Editing a minibinder against a Bacillaceae VWA-like domain-containing protein

Target sequence: MSWQRELLKIMQKNKNKKVALAIDTSNSQTDQSLIEKLRTFIKEMNPDTTLIQADFKIRDISNVTEEKALTYYKHGKSSYTDVLEWANEEEIDTLLYVTDLTGYIYDELTLKPFIYWLVPDQFKPKAPFGKVLNIT

Starting binder sequence: GRETYRKLKEHPEFNALAKAYQRRVYEIIKNAPEPIIEEVFKAFDRVIESQVFGGEPPDLERAQRDLQAVVDFAKKLVAQ

Folding the sequences together gives this model.
């Protein structure tokens, strides 16, 4: 429950900001009910949130309110660079990125957005930037 | 995934080499059909895993040759 309260605080703090939600679609074993709970929280707090599906590249850009199925890719590879550069170029204030954070991070990027890495298990990776929140 | 992540952090010079080649490979296959993307990622994984799970420290000279071979493989598949 504590991650849901922390996410609520994050969304309240960002209610008037440009928010994006990126979902790492490189791993088809992510709990879909957890992802749907997350979309619902974010949709209610900031319905303008951009929704991104990405594995090693951006696959789809839509809005969090759209009824859109997630497409996962079996190869299981992710790279965060495409989404991070997109968020920087689009002047996103806050990026929420659902991933186990085992993909490629190009840590020499100069980033304007604040990044919350939403990790859907007990694994506690260190990120070179942003803040990690385990959403188990 | 997670075990490879931990192993790569133990070998920062190899990790840097792998990142550079990963970037090249991703650019080559970005617009390729999914079966080609999958084959290239399998080849890339085999090289990474052979270096970090082989019981010895990564051999950077062999790693560079093998990673370049993955780049060449990717170029060949995309060109067909």
């Amino acid at each position: 429950m504590s991650w849901q309260r922390e996410l609520l605080k994050i969304m309240q703090k960002n209610k008037n900001k440009k928010v994006a939600l990126a979902i790492d679609t490189s791993n088809s074993q992510t709990d879909q009910s957890l992802i749907e709970k997350l979309r619902t929280f974010i949709k209610e707090m900031n319905p303008d949130t951009t929704l991104i599906q990405a594995d090693f590249k951006i696959r789809d850009i839509s809005n969090v309110t759209e009824e859109k199925a997630l497409t996962y890719y079996k190869h299981g590879k992710s790279s965060y660079t495409d989404v991070l550069e997109w968020a920087n170029e689009e002047e996103i204030d806050t990026l929420l990125y659902v991933t186990d954070l085992t993909g490629y991070i190009y840590d020499e990027l100069t980033l304007k957005p604040f990044i919350y890495w939403l990790v859907p298990d007990q694994f506690k990776p260190k990120a070179p930037f942003g803040k990690v929140l385990n959403i188990t | 995934g997670r075990e490879t992540y931990r192993k790569l952090k133990e070998h920062p010079e190899f990790n840097a080499l792998a990142k550079a080649y990963q970037r090249r490979v991703y650019e080559i296959i970005k617009n390729a059909p999914e079966p080609i993307i999958e084959e290239v990622f399998k080849a890339f994984d085999r090289v990474i895993e052979s270096q970090v799970f082989g019981g010895e420290p990564p051999d950077l000279e062999r790693a560079q040759r093998d990673l370049q071979a993955v780049v060449d493989f990717a170029k060949k598949l995309v060109a067909q």

The target site is mostly loops. The binder's first helix lies against target Thr102, Asp121 and Phe123. Its second meets Tyr104, Tyr106, Ser79 and Phe56, the following loop reaches Lys57, and its third helix faces Phe56, Arg59, Tyr73, His75 and Lys77. Throughout, residues numbered below 56 are the binder's and the rest are the target's.

All structures and effects on binding here are computed, not measured. Each variant is built on, and compared with, the baseline: the best design so far.

1. Binder Glu34 forms a salt bridge with target Arg59 and rests on Tyr73, while Ile37 touches Phe56. What does E34D + I37L do to predicted affinity? Result: Lowers it. Asp34 keeps the salt bridge but loses Tyr73. Leu37 still meets Phe56, though Ile29 no longer does. These conservative edits may fit less well through shorter reach or altered branching.

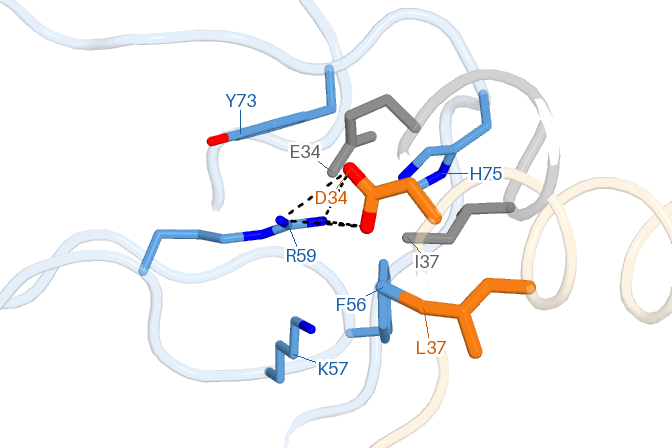
E34D + I37L near target Phe56, Arg59 and Tyr73, with old side chains gray, new ones orange and target residues blue. In every panel, a dashed line is a polar contact in that particular model; some don't hold up in repeat predictions, and the text doesn't count them.

2. In the second helix, Asn15 has no lasting contact, and Tyr26 lies against target Phe56 and Ser79. Predict the direction in which N15Y + Y26S shifts affinity. Result: Upward in the model, and both edits enter the baseline. Tyr15 packs against Tyr104, Ser26 retains only Phe56, and the backbones of Lys19 and Arg23 gain hydrogen bonds to Tyr106. The added ring may help, or the small serine may let the helix settle closer.

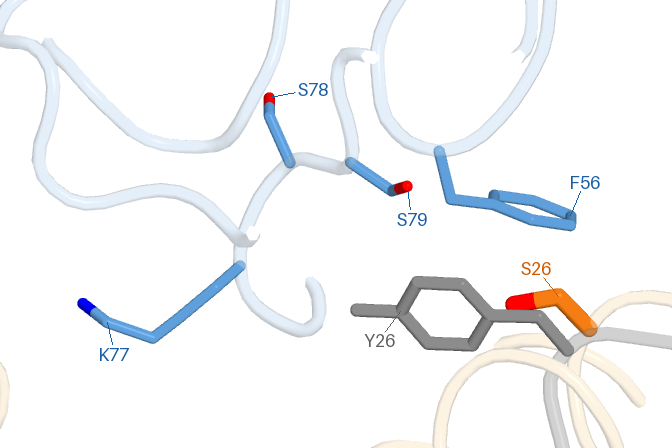
Y26S beside target Phe56, Lys77 and Ser79.

3. Tyr5 touches target Thr102 and Phe123, and Tyr15 touches Tyr104. Lys19 lies along Tyr104 and Tyr106 and hydrogen-bonds to the Ile105 backbone. Quick check on Y5V + Y15V + K19L: predicted gain, loss, or wash? Result: A large loss. Val5 misses Phe123, Val15 has no stable partner, and Leu19 loses the bond to Ile105. Valine is probably too short to replace these rings, though no single edit can be blamed.

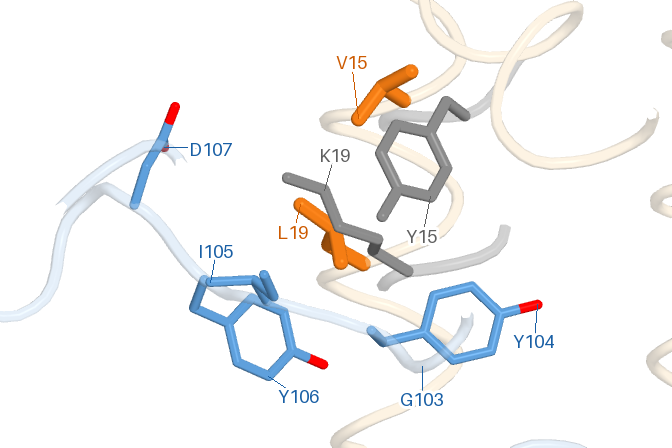
K19L + Y15V along target Tyr104, Ile105 and Tyr106.

4. Glu34 now hydrogen-bonds to target His75 as well as contacting Arg59 and Tyr73. Phe41 sits against Phe56 and His75. Is E34L + F41M predicted to bind more strongly or weakly than the baseline? Result: Much more weakly. Leu34 keeps only Tyr73, and Met41 only His75. Losing the charge pairing, the aromatic packing or both is the likely cost.

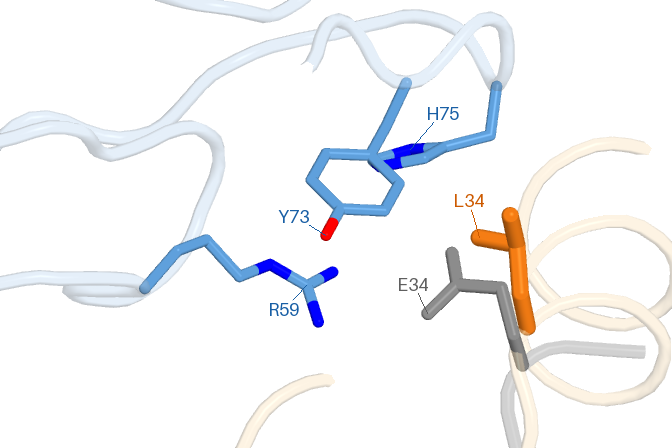
E34L facing target Arg59, Tyr73 and His75.

5. Arg2, in the first helix, pairs with target Asp121 and leans on Phe123. What does R2Y do to predicted affinity? Result: Nothing meaningful, so arginine stays. Tyr2 keeps Phe123 without the salt bridge, which suggests that the charge is dispensable when tyrosine is the replacement.

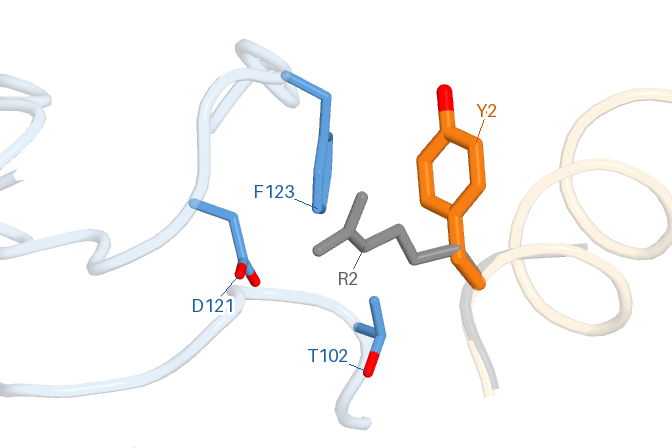
R2Y near target Asp121 and Phe123.

6. Loop residue Lys30 packs against target Lys57, bonds to it through the binder's backbone, and forms a salt bridge with Asp82. Which way does K30Y shift predicted affinity? Result: Upward, and it joins the baseline. Tyr30 preserves the Lys57 contacts and hydrogen-bonds to Asp82. Elsewhere, Gln22 gains Lys77 and Ser78, and Arg23 pairs with Asp107, while the backbone bonds to Tyr106 lapse. Tyrosine plausibly satisfies the aspartate without placing a positive charge beside Lys57.

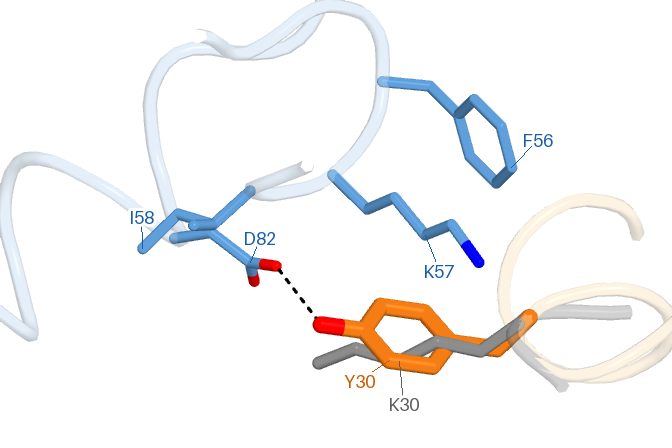
K30Y with target Lys57 and Asp82.

7. Tyr5 contacts target Thr102 and Phe123. Gln22 touches Lys77 and Tyr104 and hydrogen-bonds to Tyr106 and the Ser78 backbone. Is Y5L + Q22F a predicted gain, loss, or wash? Result: A wash, and neither edit is kept. Leu5 retains only Thr102, and Phe22 keeps the packing without the hydrogen bonds. Its larger nonpolar surface may compensate.

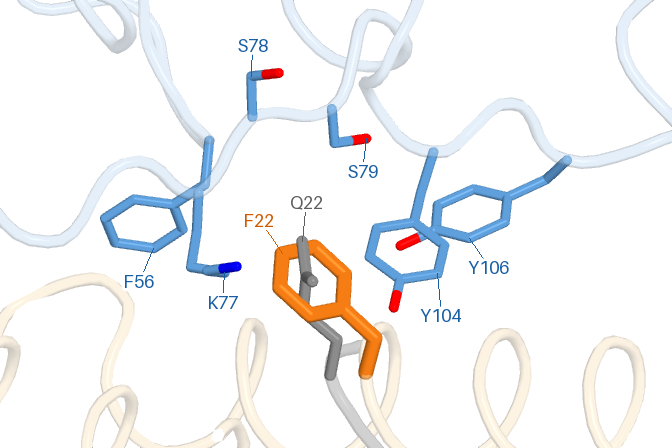
Q22F among target Lys77, Ser78, Tyr104 and Tyr106.

8. Ile29 and Phe41 both touch target Phe56, and Phe41 also reaches His75 and Lys77. Is I29L + F41T expected to be a stronger or weaker binder than the baseline? Result: Weaker. Leu29 adds Lys77, but Thr41 loses Phe56 and His75. A small polar side chain probably cannot cover the surface that the ring did.

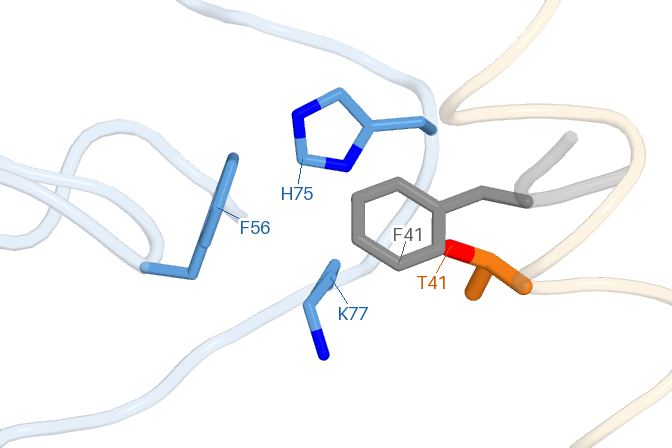
F41T opposite target Phe56, His75 and Lys77.

9. Lys19 and Gln22 both pack on target Tyr104 and hydrogen-bond to backbone, at Ile105 and Ser78 respectively. What does K19L + Q22E do to predicted affinity? Result: Lowers it. Leu19 packs along Tyr104, Ile105 and Tyr106 without a hydrogen bond. Glu22 bonds to Ser79 but lets go of Lys77, Ser78 and Tyr106. Burying an acid or losing the lysine's polar tip could be responsible.

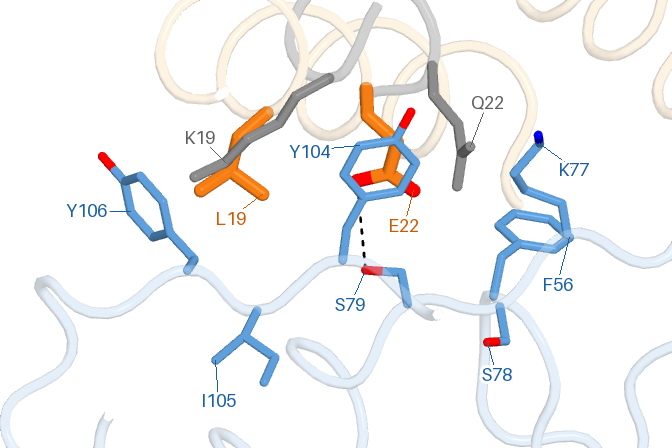
K19L + Q22E near target Ser79, Tyr104, Ile105 and Tyr106.

10. Ile29 ends the second helix against target Phe56, while Phe41 spans Phe56, His75 and Lys77. Predict how I29P + F41Q shifts affinity. Result: Sharply downward in the model. The binder cannot be placed reliably, so its new contacts are unknown. Proline may distort the helix, and glutamine is probably a poor substitute for a ring on this aromatic patch.

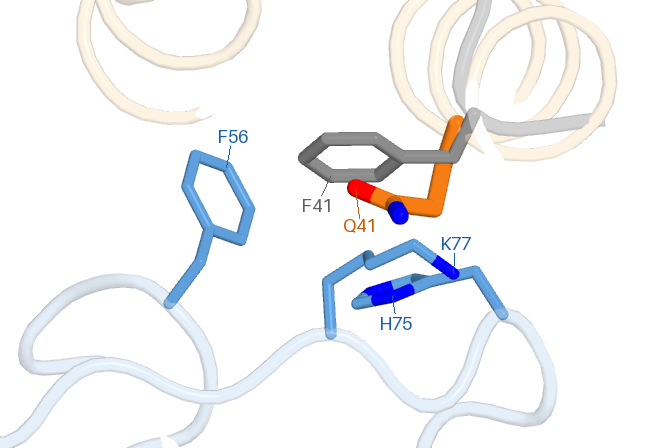
F41Q overlaid on the baseline's pose, with target Phe56, His75 and Lys77.

11. Gln22 sits between target Lys77, Ser78, Tyr104 and Tyr106. Ile37 touches Phe56, and Glu38 has no regular partner. For Q22H + I37V + E38A, is the prediction a gain, loss, or wash? Result: A wash; the baseline stands. His22 packs against both tyrosines and bonds to Tyr106 and the Lys77 backbone. Val37 and Ala38 reach His75, and Ser26 bonds to Tyr106. Phe41 and Asp45 lose Lys77, perhaps cancelling the gains.

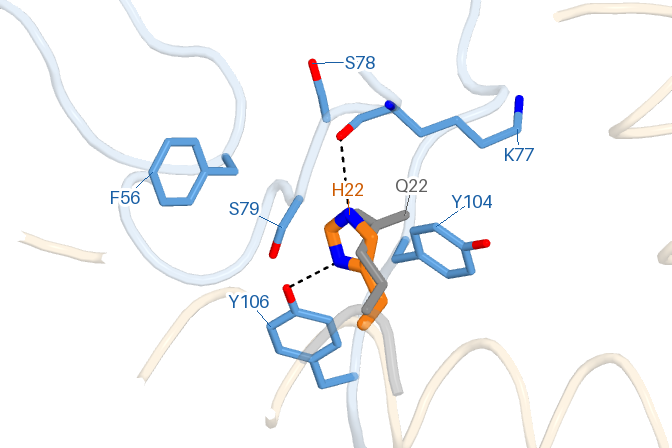
Q22H beside target Lys77, Tyr104 and Tyr106.

12. Arg6 only grazes target Phe123, and Gln22 links Lys77 and Ser78 to Tyr104 and Tyr106. Is R6A + Q22H predicted to be stronger or weaker than the baseline? Result: About on par, so neither edit is adopted. Ala6 makes no consistent contact, and Tyr5 slips off Phe123. His22 again engages both tyrosines but gives up Lys77 and Ser78, apparently an even trade.

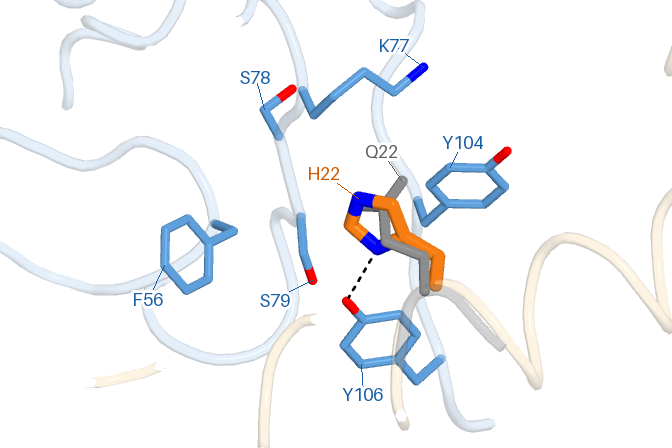
Q22H with target Ser78, Tyr104 and Tyr106.

13. Next to Gln22 and its bond to target Tyr106, Arg23 rests on that ring and pairs with Asp107. Ile37 contacts Phe56. What does Q22H + R23Q + I37V do to predicted affinity? Result: Raises it, and all three edits are carried forward. His22 and Ser26 hydrogen-bond to Tyr106, Gln23 packs against it without the salt bridge, and Val37 adds His75. A snugger fit around Tyr106 may explain the gain. Only R23Q is new relative to variant 11, but that variant also carried E38A, so the credit remains uncertain.

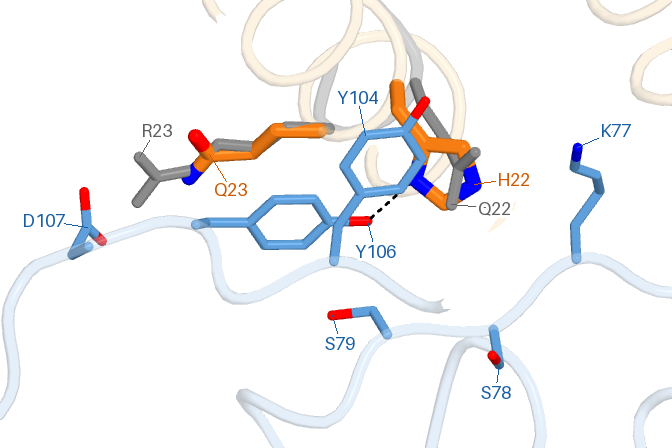
Q22H + R23Q near target Tyr104, Tyr106 and Asp107.

14. Arg2 still contacts target Asp121 and Phe123. In which direction does R2F shift predicted affinity? Result: Far downward. The binder changes position: Phe2 lands on Lys126, Ala127 and Pro128, and Tyr15 and Lys19 leave Tyr104. Since tyrosine was tolerated on an earlier baseline, lost charge alone is an unlikely cause. A wholly nonpolar ring may favor this other patch.

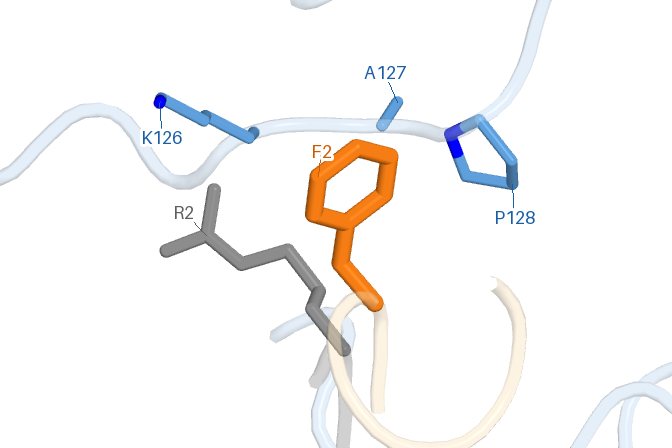
R2F with target Lys126, Ala127 and Pro128, the baseline binder overlaid on the variant's pose.

15. Lys19 now lies across target Tyr104 and Tyr106 without a hydrogen bond. Is K19A a predicted gain, loss, or wash? Result: A loss. Ala19 touches only Tyr104, and His22 and Gln23 also lose Tyr106. The long side chain probably helps seat this stretch of helix, although length may not suffice, since both variants containing Leu19 also fell.

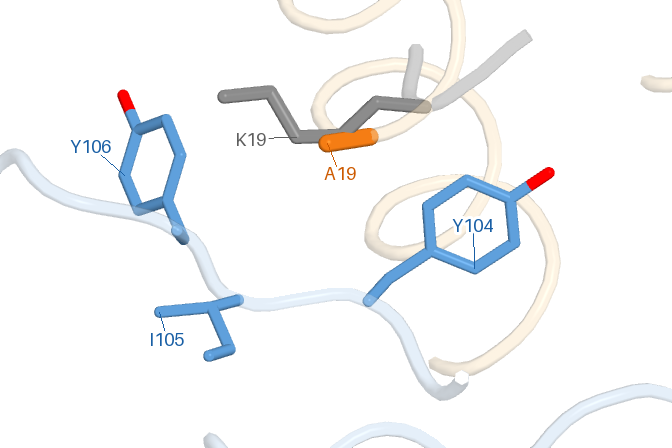
K19A beside target Tyr104, Ile105 and Tyr106.

16. Arg6 packs against target Phe123. Is R6K expected to bind more strongly or weakly than the baseline? Result: Much more weakly. Lys6 keeps the charge but has no persistent contact. Arginine's flat end can stack on a ring, yet alanine was tolerated in variant 12, on an earlier baseline, so the contacts do not explain a drop this large.

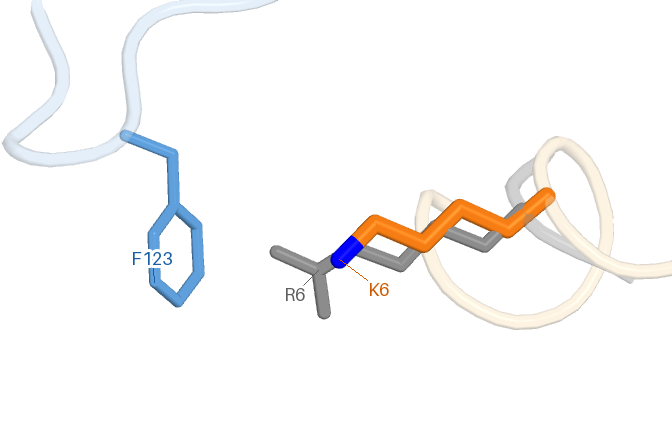
R6K next to target Phe123.

The best design is variant 13, which carries N15Y + Q22H + R23Q + Y26S + K30Y + I37V. It has a confidently modelled interface and is predicted to bind far better than the starting design.

Final binder sequence: GRETYRKLKEHPEFYALAKAYHQRVSEIIYNAPEPIVEEVFKAFDRVIESQVFGGEPPDLERAQRDLQAVVDFAKKLVAQ

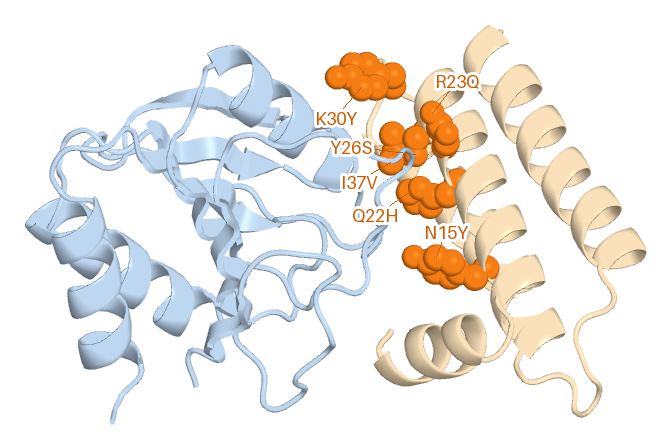
The final complex, with the target pale blue, the binder pale orange and side chains that differ from the start as orange spheres.

For this target, the predictions favor a binder that covers exposed rings and supplies polar partners beside them. At target Tyr104 and Tyr106, they favor an aromatic at binder position 15, a long lysine at 19, and neutral polar side chains at 22, 23 and 26. Around Phe56 and His75, they favor Phe41 flanked by the branched hydrophobic residues Ile29 and Val37. Tyr30 suits Lys57 and Asp82, Glu34 has the charge and reach for Arg59 and Tyr73, and Asp45 pairs with Lys77, though it was never varied. Near Phe123, Arg2, Tyr5 and Arg6 are the safest choices, with some tolerance for substitution.

The clearest edits to avoid, each tested alone, are phenylalanine at 2, lysine at 6 and alanine at 19. Combined edits also argue, less directly, against removing the rings at 15 or 41, shortening or neutralizing Glu34, and placing leucine at 19, glutamate at 22 or proline at 29.